Tuning a minibinder against RsbW

The target is the serine-protein kinase RsbW from Eubacteriales.

Target sequence: MDGNITYDNVALILPMKREYVSTARLTASSVANRIGFNIDEIEDIKVAVAEVCNIILSKVTNGADQYRVCFDIQGNTLRITFTGENIPFDCFKDSLENEYGLYIMKALMDSVELCNNDDSIVMTKKIGE

Starting binder sequence: GVKKRGEIPEELVDEEIKEELEEEVEKNGDLFIYVDLEPDYAVVYVILKGDKISEETKREVREMAEELAEHIEEEQGVPVYIVFNN

All structures and outcomes here are computed predictions, not measurements, and real binding may differ.

Trial 1. What does E60L/M64N do to the binder's second helix, where E60 grazes target Y7 and R34, and M64 rests on target S30?

Result: The variant ranks worse. It has no reliable pose to interpret, though asparagine may be too short and polar to replace methionine.

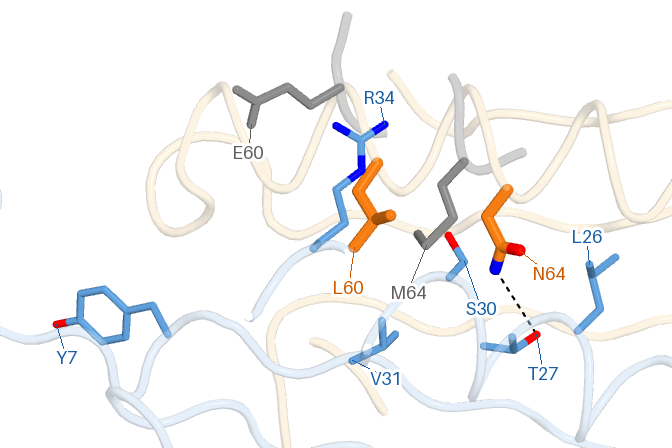
E60L/M64N near target Y7, S30 and R34, with old side chains gray, new ones orange and target residues blue. Throughout, dashed lines are the polar contacts of just the one model drawn; only those that persist from model to model count as bonds in the text.

Trial 2. E24, in the binder's first helix, forms a salt bridge with target R68, while E63, in the second, has no steady partner. How does E24W/E63Q fare?

Result: Predicted affinity falls sharply, and the binder cannot be placed with confidence. Losing the charge pair is a plausible cause.

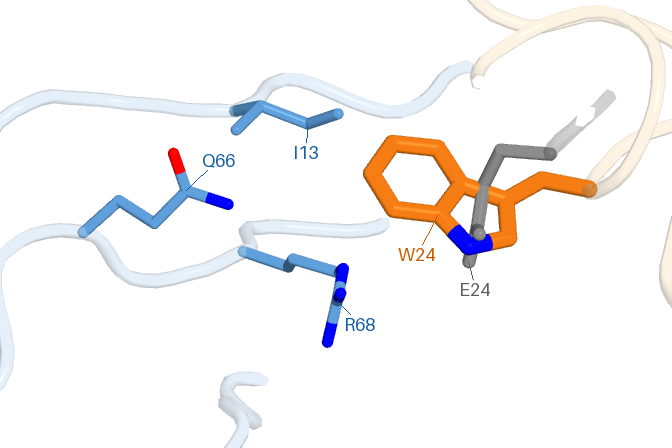
E24W near target I13, Q66 and R68.

Trial 3. Binder loop residue L31 touches target V10 and makes backbone hydrogen bonds with N9 and A11. What happens with L31V/E60D, which also shortens the lightly engaged E60?

Result: The ranking is about the same, so the start remains the incumbent. V31 keeps the bond to target A11 and touches Y7 and V10, while D60 hydrogen-bonds to target R34. Both substitutions preserve side-chain character, which may explain the tolerance.

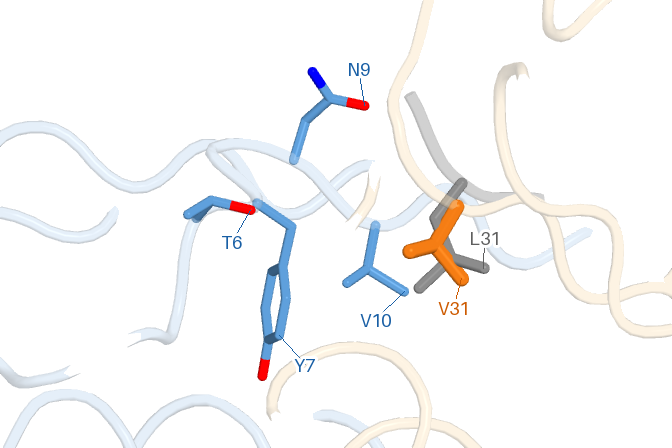
L31V near target Y7, N9 and V10.

Trial 4. What about L31P, replacing that same leucine beside target N9, V10 and A11?

Result: The calculation disfavors it and gives no dependable pose. Proline cannot donate a backbone hydrogen bond, which may matter in this version of the loop.

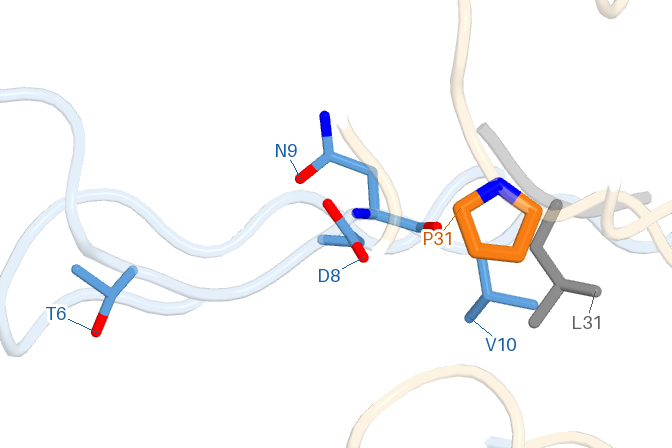
L31P near target D8, N9 and V10.

Trial 5. In the binder's first strand, I33 pairs its backbone with target A11 and I13 and lies against L12. How does I33K rank?

Result: Far worse, with no trustworthy pose. Lysine probably brings a charge into a hydrophobic part of the strand pairing.

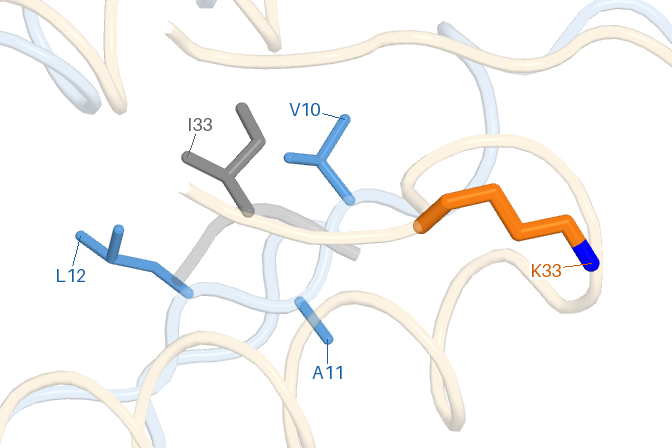
I33K, overlaid on the earlier design's pose, near target V10, A11 and L12.

Trial 6. Next door on the binder, F32 presses against target A11 and I13. What does F32I do?

Result: It brings a large predicted gain and becomes the incumbent. I32 only brushes those residues, but binder V35 now reaches target L14 and binder T57 meets target Y7, while binder E75 loses its hydrogen bond to target S22. A smaller, beta-branched residue suits a strand and may let the chains settle together.

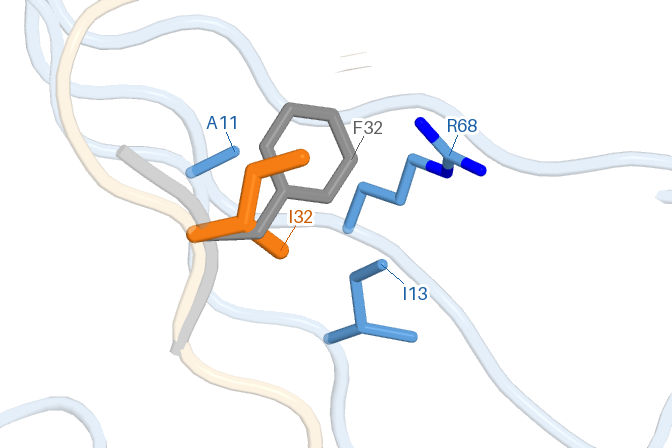
F32I near target A11, I13 and R68.

Trial 7. Binder loop residue D30 touches target Y7 and hydrogen-bonds to the D8 and N9 backbone, while binder strand residue L37 contacts target K17 and Y20. How does D30R/L37A compare?

Result: Predicted affinity rises, and both substitutions carry forward. R30 rests on target N9, and A37 fits against target P15 and Y20. Alanine may suit this spot by being small, though its share of the gain is not isolated.

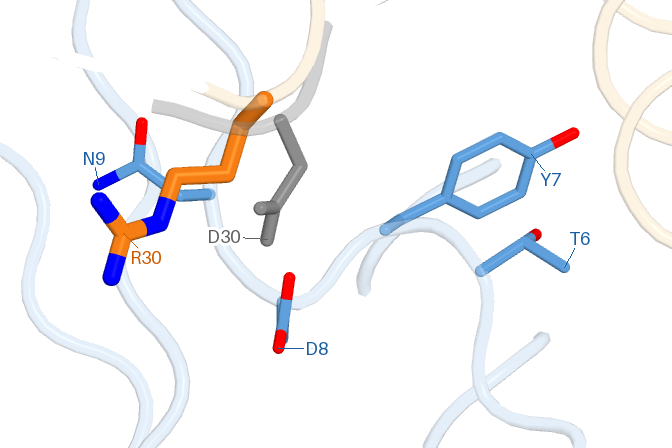
D30R near target Y7, D8 and N9.

Trial 8. What does Y34S/V35M do to the binder's strand? Y34 touches target I13 and hydrogen-bonds to Q66, while V35 nestles against target L14, P15 and Y20.

Result: The predicted loss is large. S34 no longer reaches target Q66, and M35 keeps its backbone bond to target I13 but leaves L14. Strand pairing alone seems insufficient without well-fitting side chains.

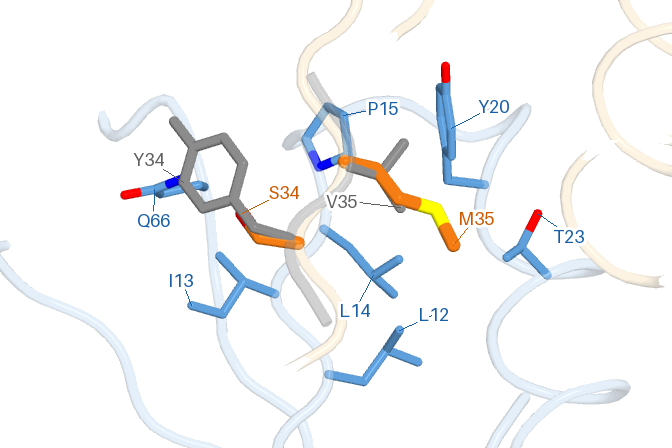
Y34S/V35M near target I13, L14, P15, Y20 and Q66.

Trial 9. How does E24Q/L68Q fare, altering both the salt bridge to target R68 and a second-helix leucine that lies on target L26 and T27?

Result: It is strongly disfavored by the calculation. Q24 hydrogen-bonds to target R68, and Q68 to target T27. These bonds probably compensate poorly for a charge pair and a hydrophobic side chain.

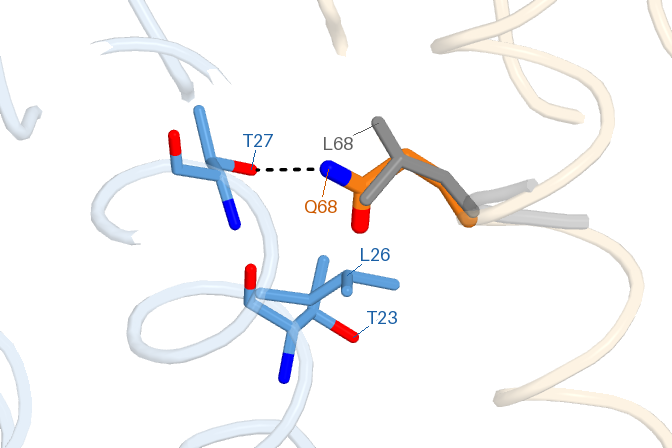
L68Q near target T23, L26 and T27.

Trial 10. Binder I32 makes only glancing contact with target A11 and I13. What happens with the reversal I32F?

Result: Predicted affinity falls steeply. F32 sits more fully on both residues, but binder L68 loses target T27. As trial 6 suggested, bulk here may disturb the fit elsewhere.

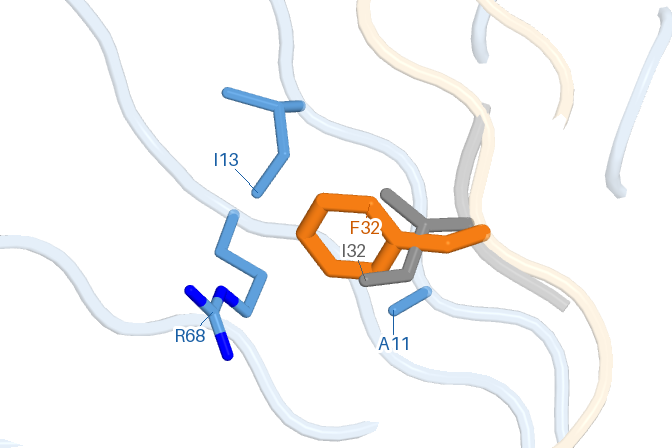
I32F near target A11, I13 and R68.

Trial 11. Binder L68 contacts target L26 and T27. A helical turn away, H71 touches target L26 and hydrogen-bonds to S22. What does L68Y/H71Y do?

Result: The pair ranks far worse. Y68 adds a hydrogen bond to target T27, while Y71 keeps the bond to target S22 but loses L26. The larger rings may fit poorly between the helices.

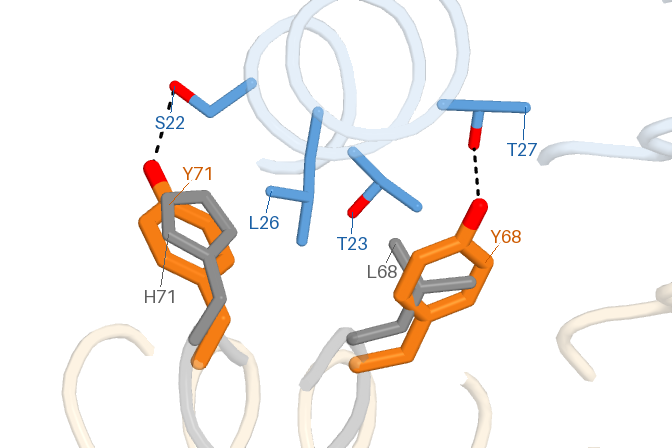
L68Y/H71Y near target S22, T23, L26 and T27.

Trial 12. What about A37M, where the binder's alanine meets target P15 and Y20?

Result: A large predicted loss follows. M37 retains target Y20 but gives up P15, supporting the idea that this spot suits a small side chain.

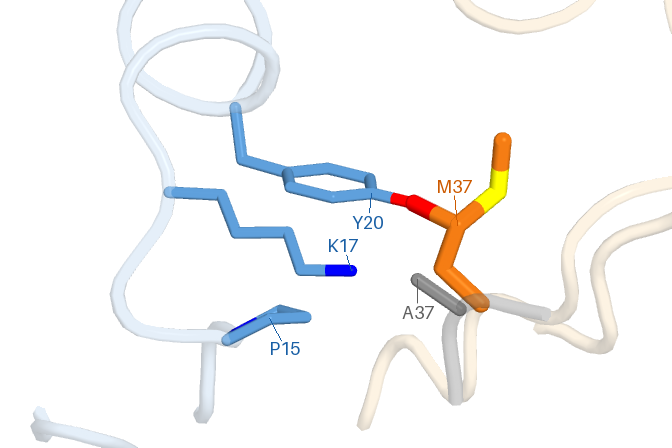
A37M near target P15, K17 and Y20.

Trial 13. How does I33E/H71I rank, replacing the binder side chains that meet target L12 and target S22 and L26, respectively?

Result: Far worse than the incumbent. E33 keeps its backbone bonds but leaves target L12, and I71 loses the hydrogen bond to target S22. Either could matter, though the charge at position 33 echoes trial 5.

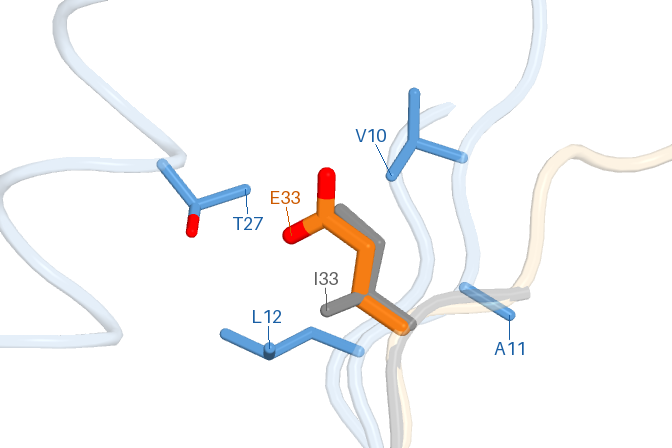
I33E near target V10, A11, L12 and T27.

Trial 14. Binder L31 touches target Y7 and V10 and pairs with the N9 and A11 backbone, while E56, in the binder's second helix, has no lasting contact. What does L31P/E56R do?

Result: The calculation favors it, making it the incumbent. P31 rests on target N9 and keeps the A11 bond, and R56 finds no steady partner. Binder R30 gains target V10 and A11, and binder M64 gains target V31. Proline ranked worse in trial 4, so its changed neighbors or E56R may make the difference.

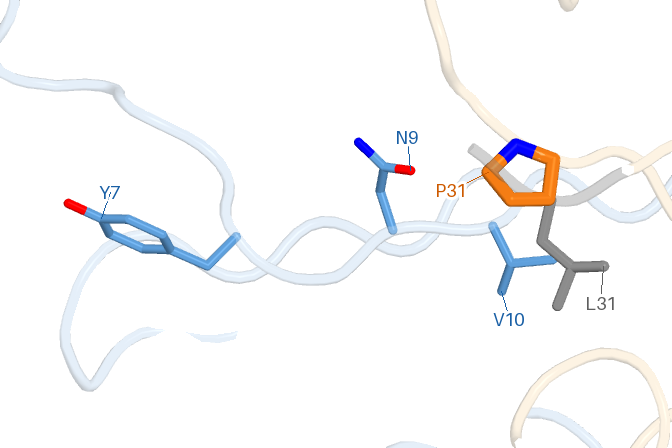
L31P near target Y7, N9 and V10.

Trial 15. Binder R30 now lies along target N9 to A11 and forms a salt bridge with D72, while binder E75 hydrogen-bonds to target S22. How does R30V/E75N compare?

Result: Predicted affinity is essentially unchanged, and the incumbent stays. V30 touches target N9 and V10, and N75 keeps the bond to target S22. This salt bridge appears dispensable.

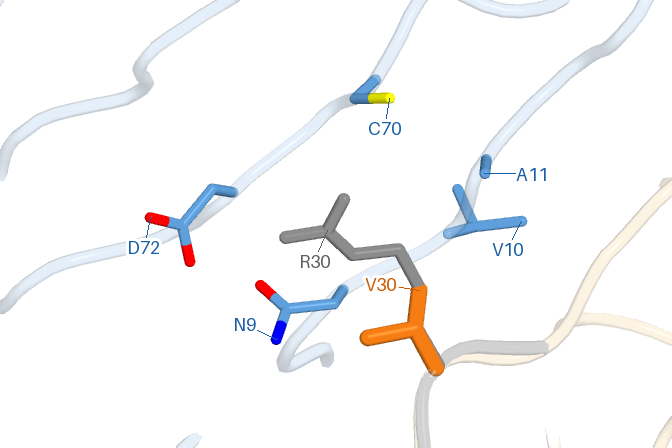
R30V near target N9, V10, A11 and D72.

Trial 16. On the binder's second helix, L68 contacts target T23, L26 and T27, and I72 contacts target Y20. What happens with L68F/I72H?

Result: Predicted affinity falls a long way. F68 keeps the same partners and H72 hydrogen-bonds to target Y20, but binder H71 and Q76 lose their bonds to target S22 and E19, respectively. The rings may nudge the helix out of position.

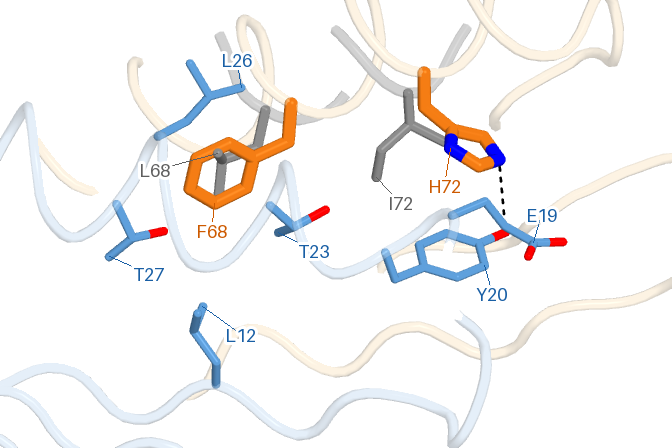
L68F/I72H near target E19, Y20, T23, L26 and T27.

Trial 17. What does T57S/L68I do, changing that same leucine and a second-helix threonine that skims target D8?

Result: It ranks about level, leaving the incumbent in place. S57 grazes target D8 and N9, and I68 holds target T23 and T27 but not L26. An aliphatic residue of leucine's size seems adequate.

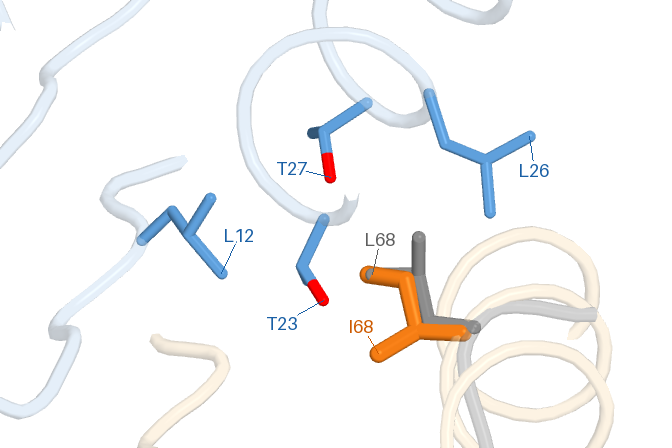
L68I near target T23, L26 and T27.

Trial 18. How does I53V fare, in a binder loop position with no steady target contact?

Result: The ranking barely moves, and the incumbent stays. V53 is similarly unengaged, which probably explains why.

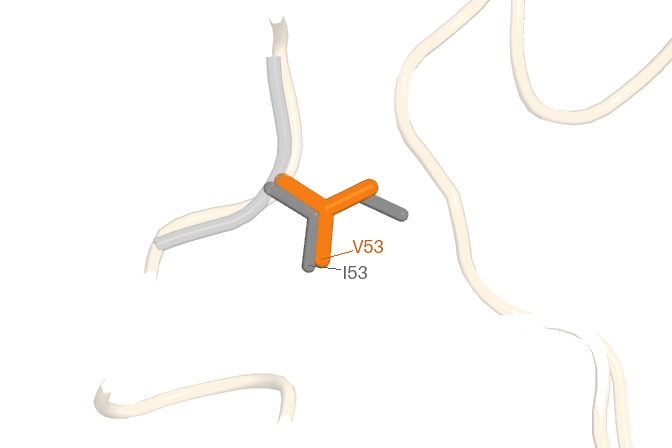
I53V, with no target residue close enough to be drawn.

The best design comes from trial 14. It carries D30R/L31P/F32I/L37A/E56R, ranks far better than the start and has a confidently predicted interface.

Final binder sequence: GVKKRGEIPEELVDEEIKEELEEEVEKNGRPIIYVDAEPDYAVVYVILKGDKISERTKREVREMAEELAEHIEEEQGVPVYIVFNN

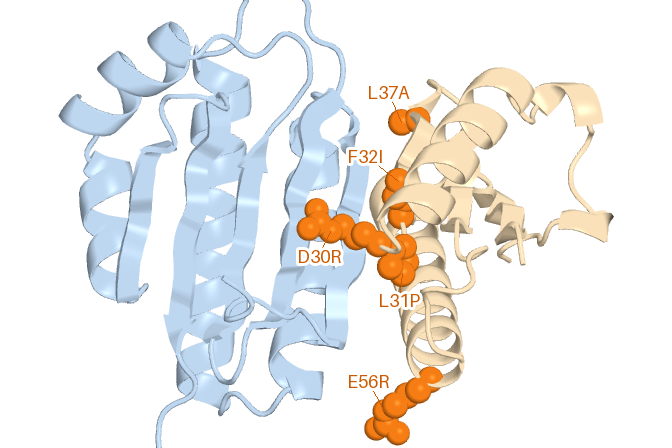
The final complex, with the target pale blue, the binder pale orange and side chains that differ from the start as orange spheres.

The predictions favor a binder strand paired with the backbone of target A11 and I13. Along it, they prefer isoleucine to phenylalanine at binder position 32, a hydrophobic residue at 33 against target L12, and a small one at 37 against target P15 and Y20. Binder Y34 and V35, changed only together, look worth keeping. In the preceding loop, position 30 tolerates arginine or valine, while proline at 31 is favored only in the later design, alongside E56R.

On the binder's helices, the predictions favor glutamate at 24 facing target R68, methionine at 64 near target S30, leucine or isoleucine at 68 against target T23 and T27, histidine at 71 beside target S22, and isoleucine at 72 on target Y20, although all these preferences come from paired substitutions. They argue against charge at 33, bulk at 32 or 37, and polar or aromatic residues at 68, even when these add a hydrogen bond.